# Designing a minibinder for a DUF4258 protein

A tryptophan juts from a helix of the target, a DUF4258 domain-containing protein from Paenibacillaceae, in a site that also includes leucines, a strand edge and a loop arginine. The binder meets this site with two helices and their connecting loop. All structures and binding effects here are computed, not measured in a laboratory.

Target: MDHMKKYWSHELDCIRKGVNRQDGYQTTISPHYINDRFNNDSYADRVFSELDILWAISKGRIVEGYDSGENGRNGSNKGRNPEPERTIVGPAVSGDYCVVIVLMKTGTRFIVKTVFPADRDRYTKHIPTGGN

Starting binder: MSEEEEEEEEKRALRRLAARIAKRRREEEEENGKPEGGNILFKMTPADRKELERIARRIRERRARQ

The predicted pose of the binder on its target:
């Protein structure tokens, strides 16, 4: 088993503290993501807001993680990740599941890189199947 | 009220909540300075969290009626 997985629950707790700026932790959203979303009038109902990101962080779980020099999420980036990443799968406010990618900049500084709809085939174990 | 009207009210409620959080964030930045690198900080009160939870529940209940 990858020993990094035993720390993911703690790391998510730190990310959550960073949302509230508690205990010296800080979680922010990349300006690149925010600028693209708010400056593009063609994004209607498919754009996830910061409220969706907050909700998914508070209700989700880290399900994947990649450290510096490892292949990325898709396996095609031949050890090219410059920074550790964590994949959070959780619900948007609507209840639809999304993926939030977090860069682990330091032990106390985290940056939400992007958010997108969760692939149900990839994340089957983490997305409830009932009712909806 | 129609399902389309309910959905539009939910979107308006979310936009108002987001605007309120953004305004509070800007006021804090004016007082205390911007965070490192210009990245945007989240700032929610417990009341904001409760309101978001209420809206999320309403959306889930509406969708379950379909």

Each round makes swaps in the reference, the best binder so far.

## Round 1

Problem: Loop residue Lys43 lies against the target's Arg21, although both are positive. Hypothetically, would swapping lysine 43 to tyrosine make binding worse or better?

Solution: Far worse, by prediction. No reliable bound arrangement emerges, so contacts cannot explain the loss. Lysine stays.

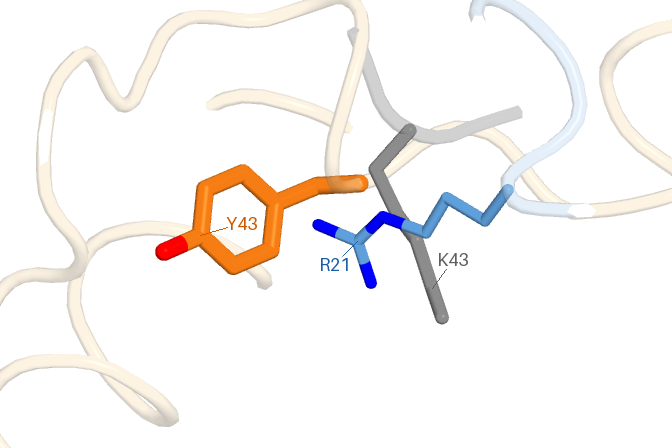
Lysine 43 (gray) to tyrosine (orange), with target Arg21 in blue. Only one of the repeated predictions is pictured each time, with dashes for its possible hydrogen bonds; only those that persist from model to model count as bonds in the text.

## Round 2

Problem: Ile59, on the second helix, rests on target Ser94. Does swapping isoleucine 59 to tyrosine enhance predicted affinity over the reference?

Solution: No, it diminishes it. Tyrosine reaches target Val93 as well, but binder Phe42 loses target Ile53. The larger ring may disturb the binder's seating, and it is dropped.

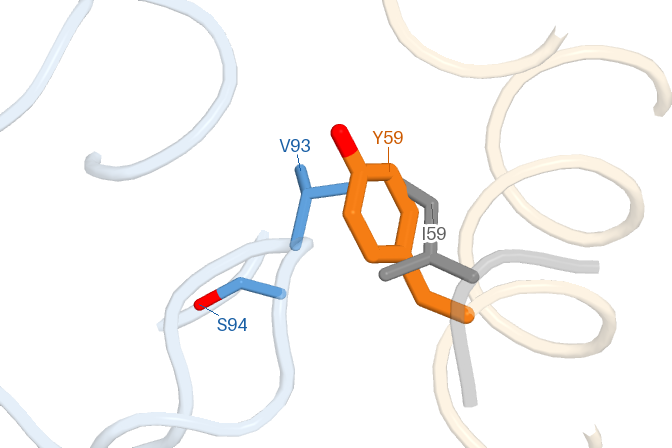
Isoleucine 59 to tyrosine, beside target Val93 and Ser94.

## Round 3

Problem: Ala64, near the binder's end, has no stable target contact. Would alanine 64 to tyrosine help or hurt the modelled interaction?

Solution: Neither, really. Tyrosine meets Gly131 at the target's tail, while gains and losses elsewhere perhaps cancel. The reference stands.

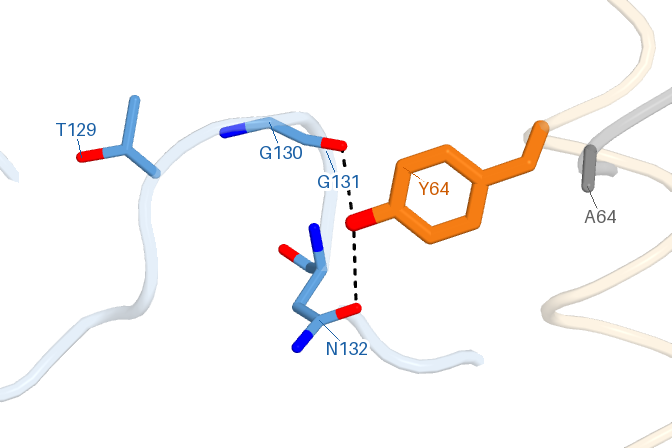
Alanine 64 to tyrosine, near target Thr129 through Asn132.

## Round 4

Problem: Leu52, on the second helix, touches target Leu51, Trp55 and Val93. What is the predicted binding verdict on leucine 52 to isoleucine?

Solution: Indifferent: no real change. Isoleucine keeps the same partners, probably because it is similarly sized and nonpolar. Leucine stays.

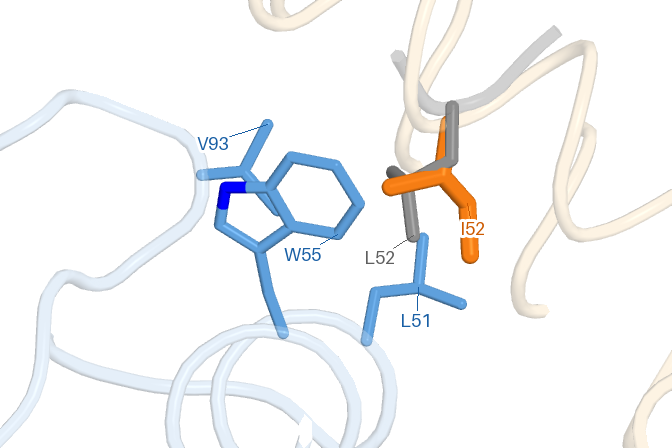
Leucine 52 to isoleucine, among target Leu51, Trp55 and Val93.

## Round 5

Problem: Return to Ile59, against target Ser94. Which tag fits the prediction for isoleucine 59 to serine: better, worse or tie?

Solution: Worse. Serine hydrogen-bonds to the Ser94 backbone, but contacts slip between binder Ala18 and target Leu51, and between binder Phe42 and target Ile53. Since tyrosine also loses, a medium nonpolar side chain may fit best. Isoleucine stays.

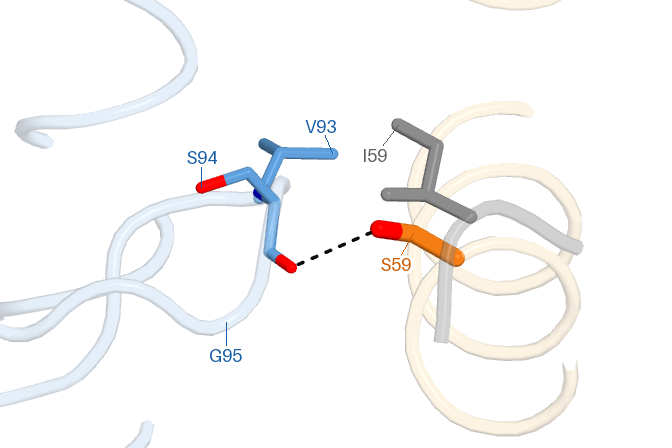
Isoleucine 59 to serine, with target Val93, Ser94 and Gly95.

## Round 6

Problem: First-helix Ala18 touches target Leu51, Lys43 touches target Arg21, and Leu52 touches target Leu51, Trp55 and Val93. Does combining alanine 18 to leucine, lysine 43 to aspartate and leucine 52 to phenylalanine cost any binding?

Solution: Yes, the predicted loss is large, and the binder cannot be placed with confidence. Crowding around target Leu51 is possible, but no single swap can be blamed. None is kept.

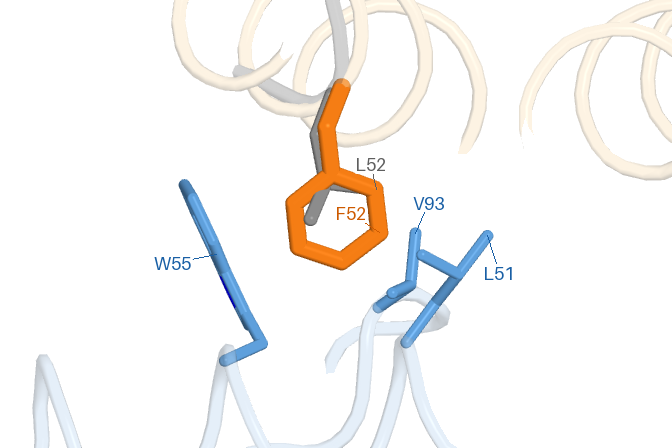
Leucine 52 to phenylalanine, overlaid on the reference's pose, with target Leu51, Trp55 and Val93.

## Round 7

Problem: Loop residue Ile40 pairs its backbone with target Ile29 and touches target Ile34. Hypothetically, would isoleucine 40 to glutamine make binding worse or better?

Solution: Better, as modelled, giving a new reference. Glutamine's amide hydrogen-bonds to target Arg21, which may drive the gain. The binder also shifts: Asn39 takes over the backbone pairing, and Leu41 reaches target Ile29 and Glu50.

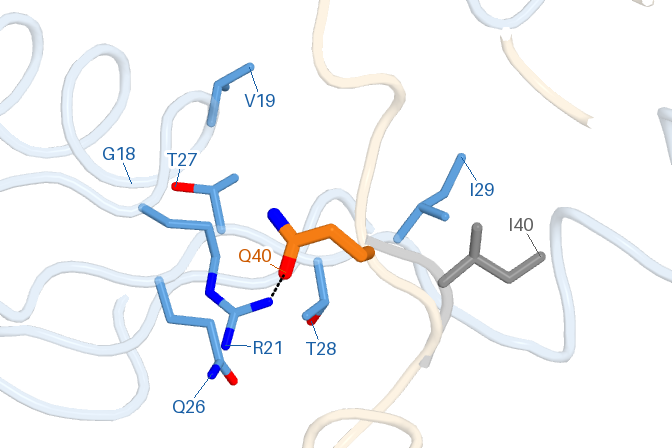
Isoleucine 40 to glutamine, near target Arg21 and Gln26 through Ile29.

## Round 8

Problem: Loop residue Gly37 grazes target Thr28, Pro31 and Ile111, while second-helix Leu52 and Ala56 both meet target Trp55. Does swapping glycine 37, leucine 52 and alanine 56 all to tryptophan enhance predicted affinity?

Solution: No, it falls sharply, leaving no trustworthy bound structure. Three bulky rings may overfill the interface, though their effects cannot be separated. All are dropped.

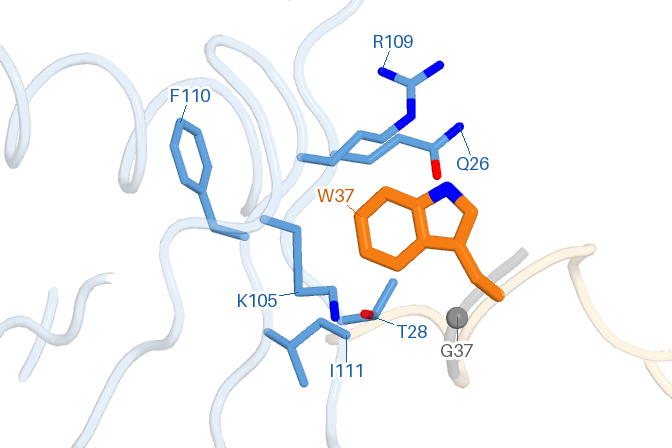
Glycine 37 to tryptophan, near target Gln26, Thr28 and Ile111.

## Round 9

Problem: Second-helix Arg49 hydrogen-bonds to target Asn20 in the starting design but has no lasting contact in the reference. Would arginine 49 to glutamate help or hurt predicted binding?

Solution: Neither, really. Glutamate finds no partner either, which probably explains why reversing the charge is tolerated. Arginine stays.

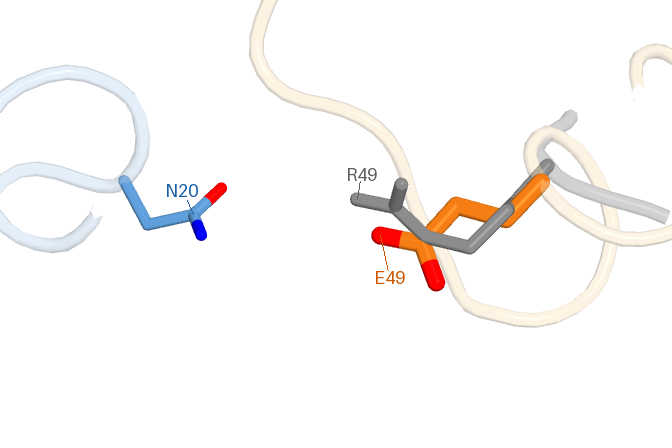
Arginine 49 to glutamate, with target Asn20.

## Round 10

Problem: Ala56 rests on target Trp55. What is the binding verdict on alanine 56 to valine?

Solution: Favorable: stronger predicted binding, and valine joins the reference. It touches both target Trp55 and Val93, though binder Leu52 loses Val93 and binder Leu17 loses target Leu51. A modest increase in nonpolar bulk seems to fill this patch better.

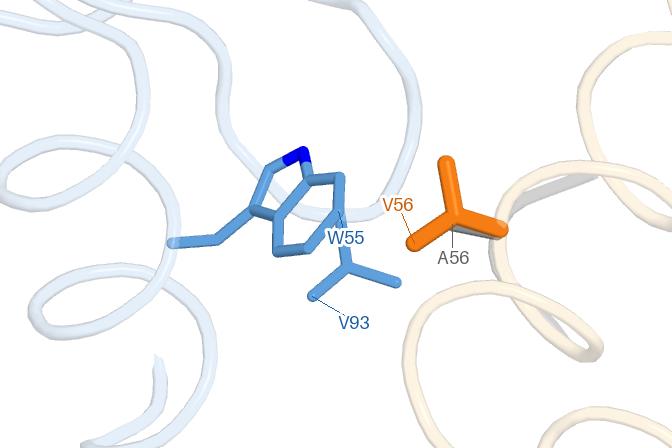
Alanine 56 to valine, beside target Trp55 and Val93.

## Round 11

Problem: Loop residue Phe42 touches target Glu50, Leu51 and Leu54, and its backbone hydrogen-bonds to that glutamate. Is phenylalanine 42 to proline predicted to be better, worse or a tie?

Solution: A tie, so phenylalanine stays. Proline lacks a backbone NH and loses the hydrogen bond, but still touches target Glu50 and Leu54. It gives up target Leu51, which binder Leu17 regains, perhaps compensating.

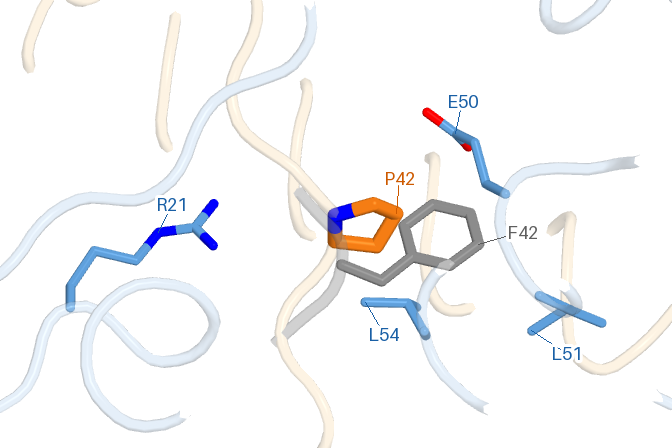
Phenylalanine 42 to proline, with target Arg21, Glu50, Leu51 and Leu54.

## Round 12

Problem: Second-helix Glu53 leans on target Trp55. Does glutamate 53 to arginine cost any binding?

Solution: No cost; predicted binding holds. Arginine leans on the same ring, suggesting that the carbon stem matters more than the charge. The reference stands.

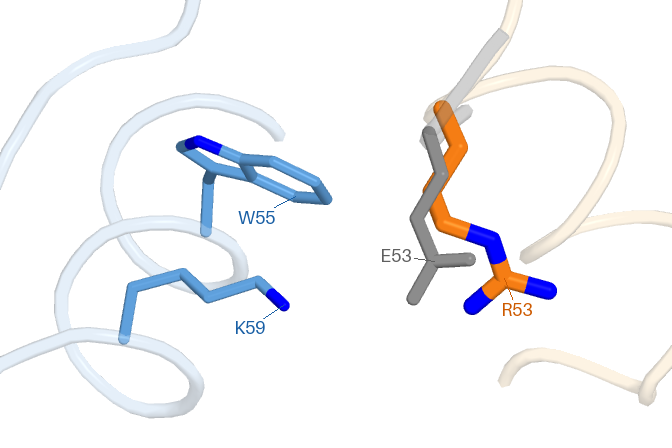
Glutamate 53 to arginine, near target Trp55 and Lys59.

## Round 13

Problem: Loop residue Leu41 nestles among target Thr27, Thr28, Ile29, Glu50 and Leu54, with a backbone hydrogen bond to target Arg21. Hypothetically, would leucine 41 to histidine make binding worse or better?

Solution: Far worse, by prediction, so leucine stays. Histidine lies instead on target Arg21, Gln26 and Thr28. The binder shifts, and its Glu28 loses a salt bridge to target Arg21. The polar ring probably suits leucine's largely nonpolar pocket poorly.

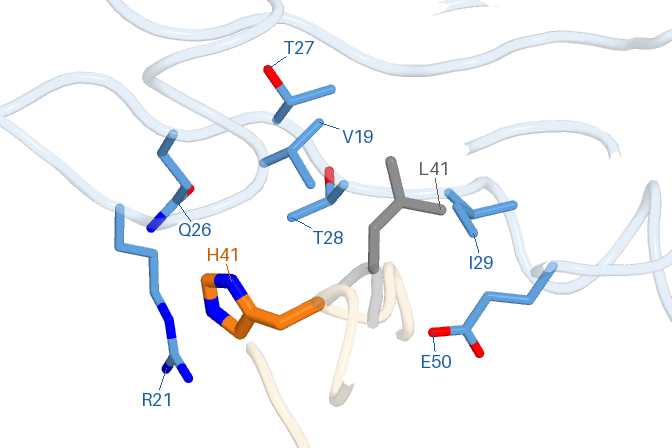
Leucine 41 to histidine, with target Arg21, Gln26 through Ile29, and Glu50.

## Round 14

Problem: Ala18 touches target Leu51. In the loop, Asn39 pairs with target Ile29 and touches target Ile34, while Met44 meets target Leu54. Does combining alanine 18 to serine, asparagine 39 to glutamate and methionine 44 to phenylalanine enhance affinity?

Solution: Yes, predicted affinity rises, and all three enter the reference. Ser18 only brushes target Leu51. Glu39 hydrogen-bonds to target Thr28 and touches target Ile111. Phe44 covers target Val19 and Leu54 and pairs with the Val19 backbone. Gln40 now pairs with target Ile29, and Phe42 replaces Leu41 in the pocket. A better-seated loop may explain the gain, but no swap earns the credit alone.

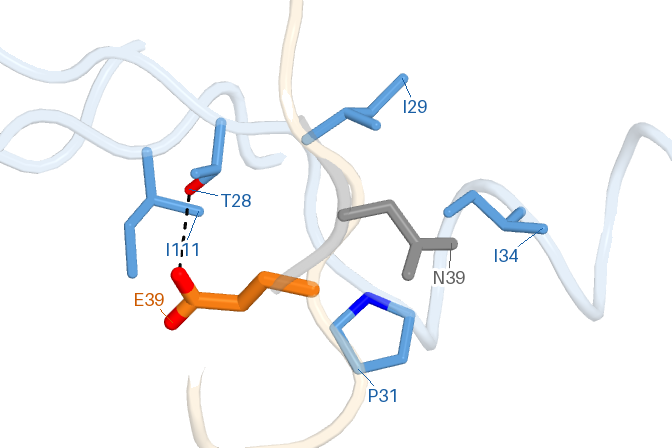
Asparagine 39 to glutamate, near target Thr28, Ile29, Ile34 and Ile111.

## Round 15

Problem: Pro46, early in the second helix, just skims target Asn20. Would proline 46 to alanine help or hurt the modelled interaction?

Solution: Hurt, so proline stays. Alanine makes no stable contact, and binder Lys43 loses its backbone pairing with target Val19. Proline's rigidity may hold the neighboring loop in position.

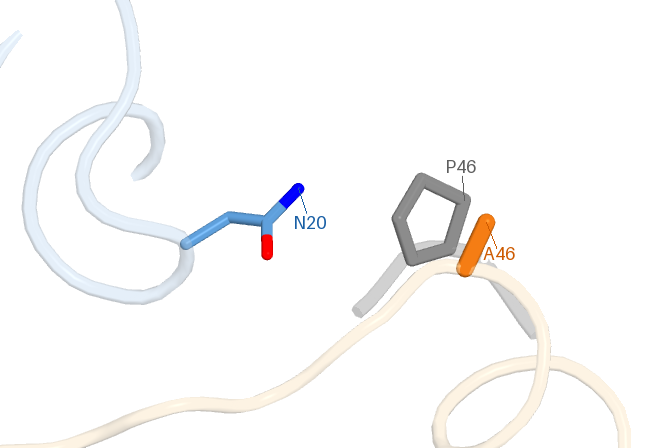
Proline 46 to alanine, with target Asn20.

## Round 16

Problem: Phe42 now sits among target Val19, Thr27, Thr28, Ile29, Glu50, Leu54 and Val112, pairing with the Thr27 backbone. What is the predicted binding verdict on phenylalanine 42 to leucine?

Solution: Indifferent: no real change, so phenylalanine stays. Leucine misses target Val19 and Val112 but keeps the backbone pairing and the other partners, which apparently suffice.

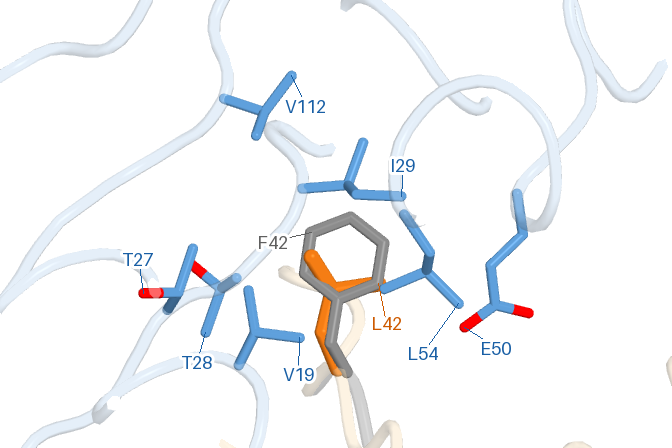
Phenylalanine 42 to leucine, among target Val19, Thr27, Ile29, Leu54 and Val112.

## What the target wants

The best design comes from round 14 and is predicted to bind far better than the start. It carries alanine 18 to serine, asparagine 39 to glutamate, isoleucine 40 to glutamine, methionine 44 to phenylalanine and alanine 56 to valine.

Final binder: MSEEEEEEEEKRALRRLSARIAKRRREEEEENGKPEGGEQLFKFTPADRKELERIVRRIRERRARQ

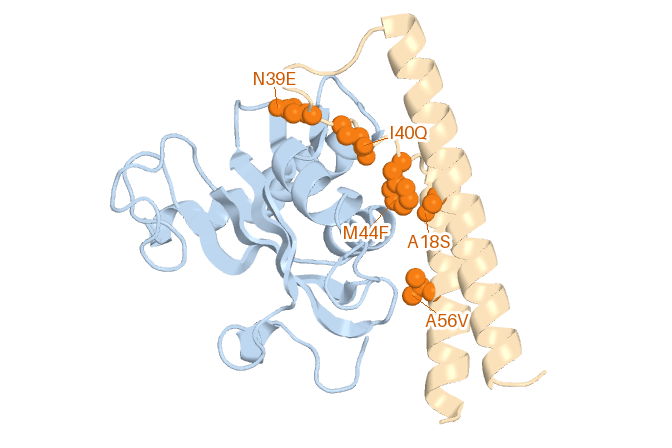
The final complex, with the target pale blue, the binder pale orange and the changed side chains as orange spheres.

The predictions favor a binder loop whose backbone pairs with target Val19, Thr27 and Ile29, followed by proline at 46. They favor glutamine at 40, leucine at 41, and phenylalanine or leucine in the pocket at 42. Glu39 and Phe44 are supported only as a set with Ser18.

On the helices, they favor moderate nonpolar side chains: Leu14, Leu17, Leu52 and Val56 cover the target's Leu51, Trp55 and Val93 patch, with isoleucine preferred nearby at 59. Binder Arg25 and Glu28 form salt bridges with target Glu50 and Arg21, and binder Arg63 hydrogen-bonds to target Ser94, though no swap tests these. Positions 49 and 53 tolerate either charge.

The predictions disfavor histidine at 41, tyrosine at 43, alanine at 46, tyrosine or serine at 59, and the tested combinations that put an aromatic ring at 52.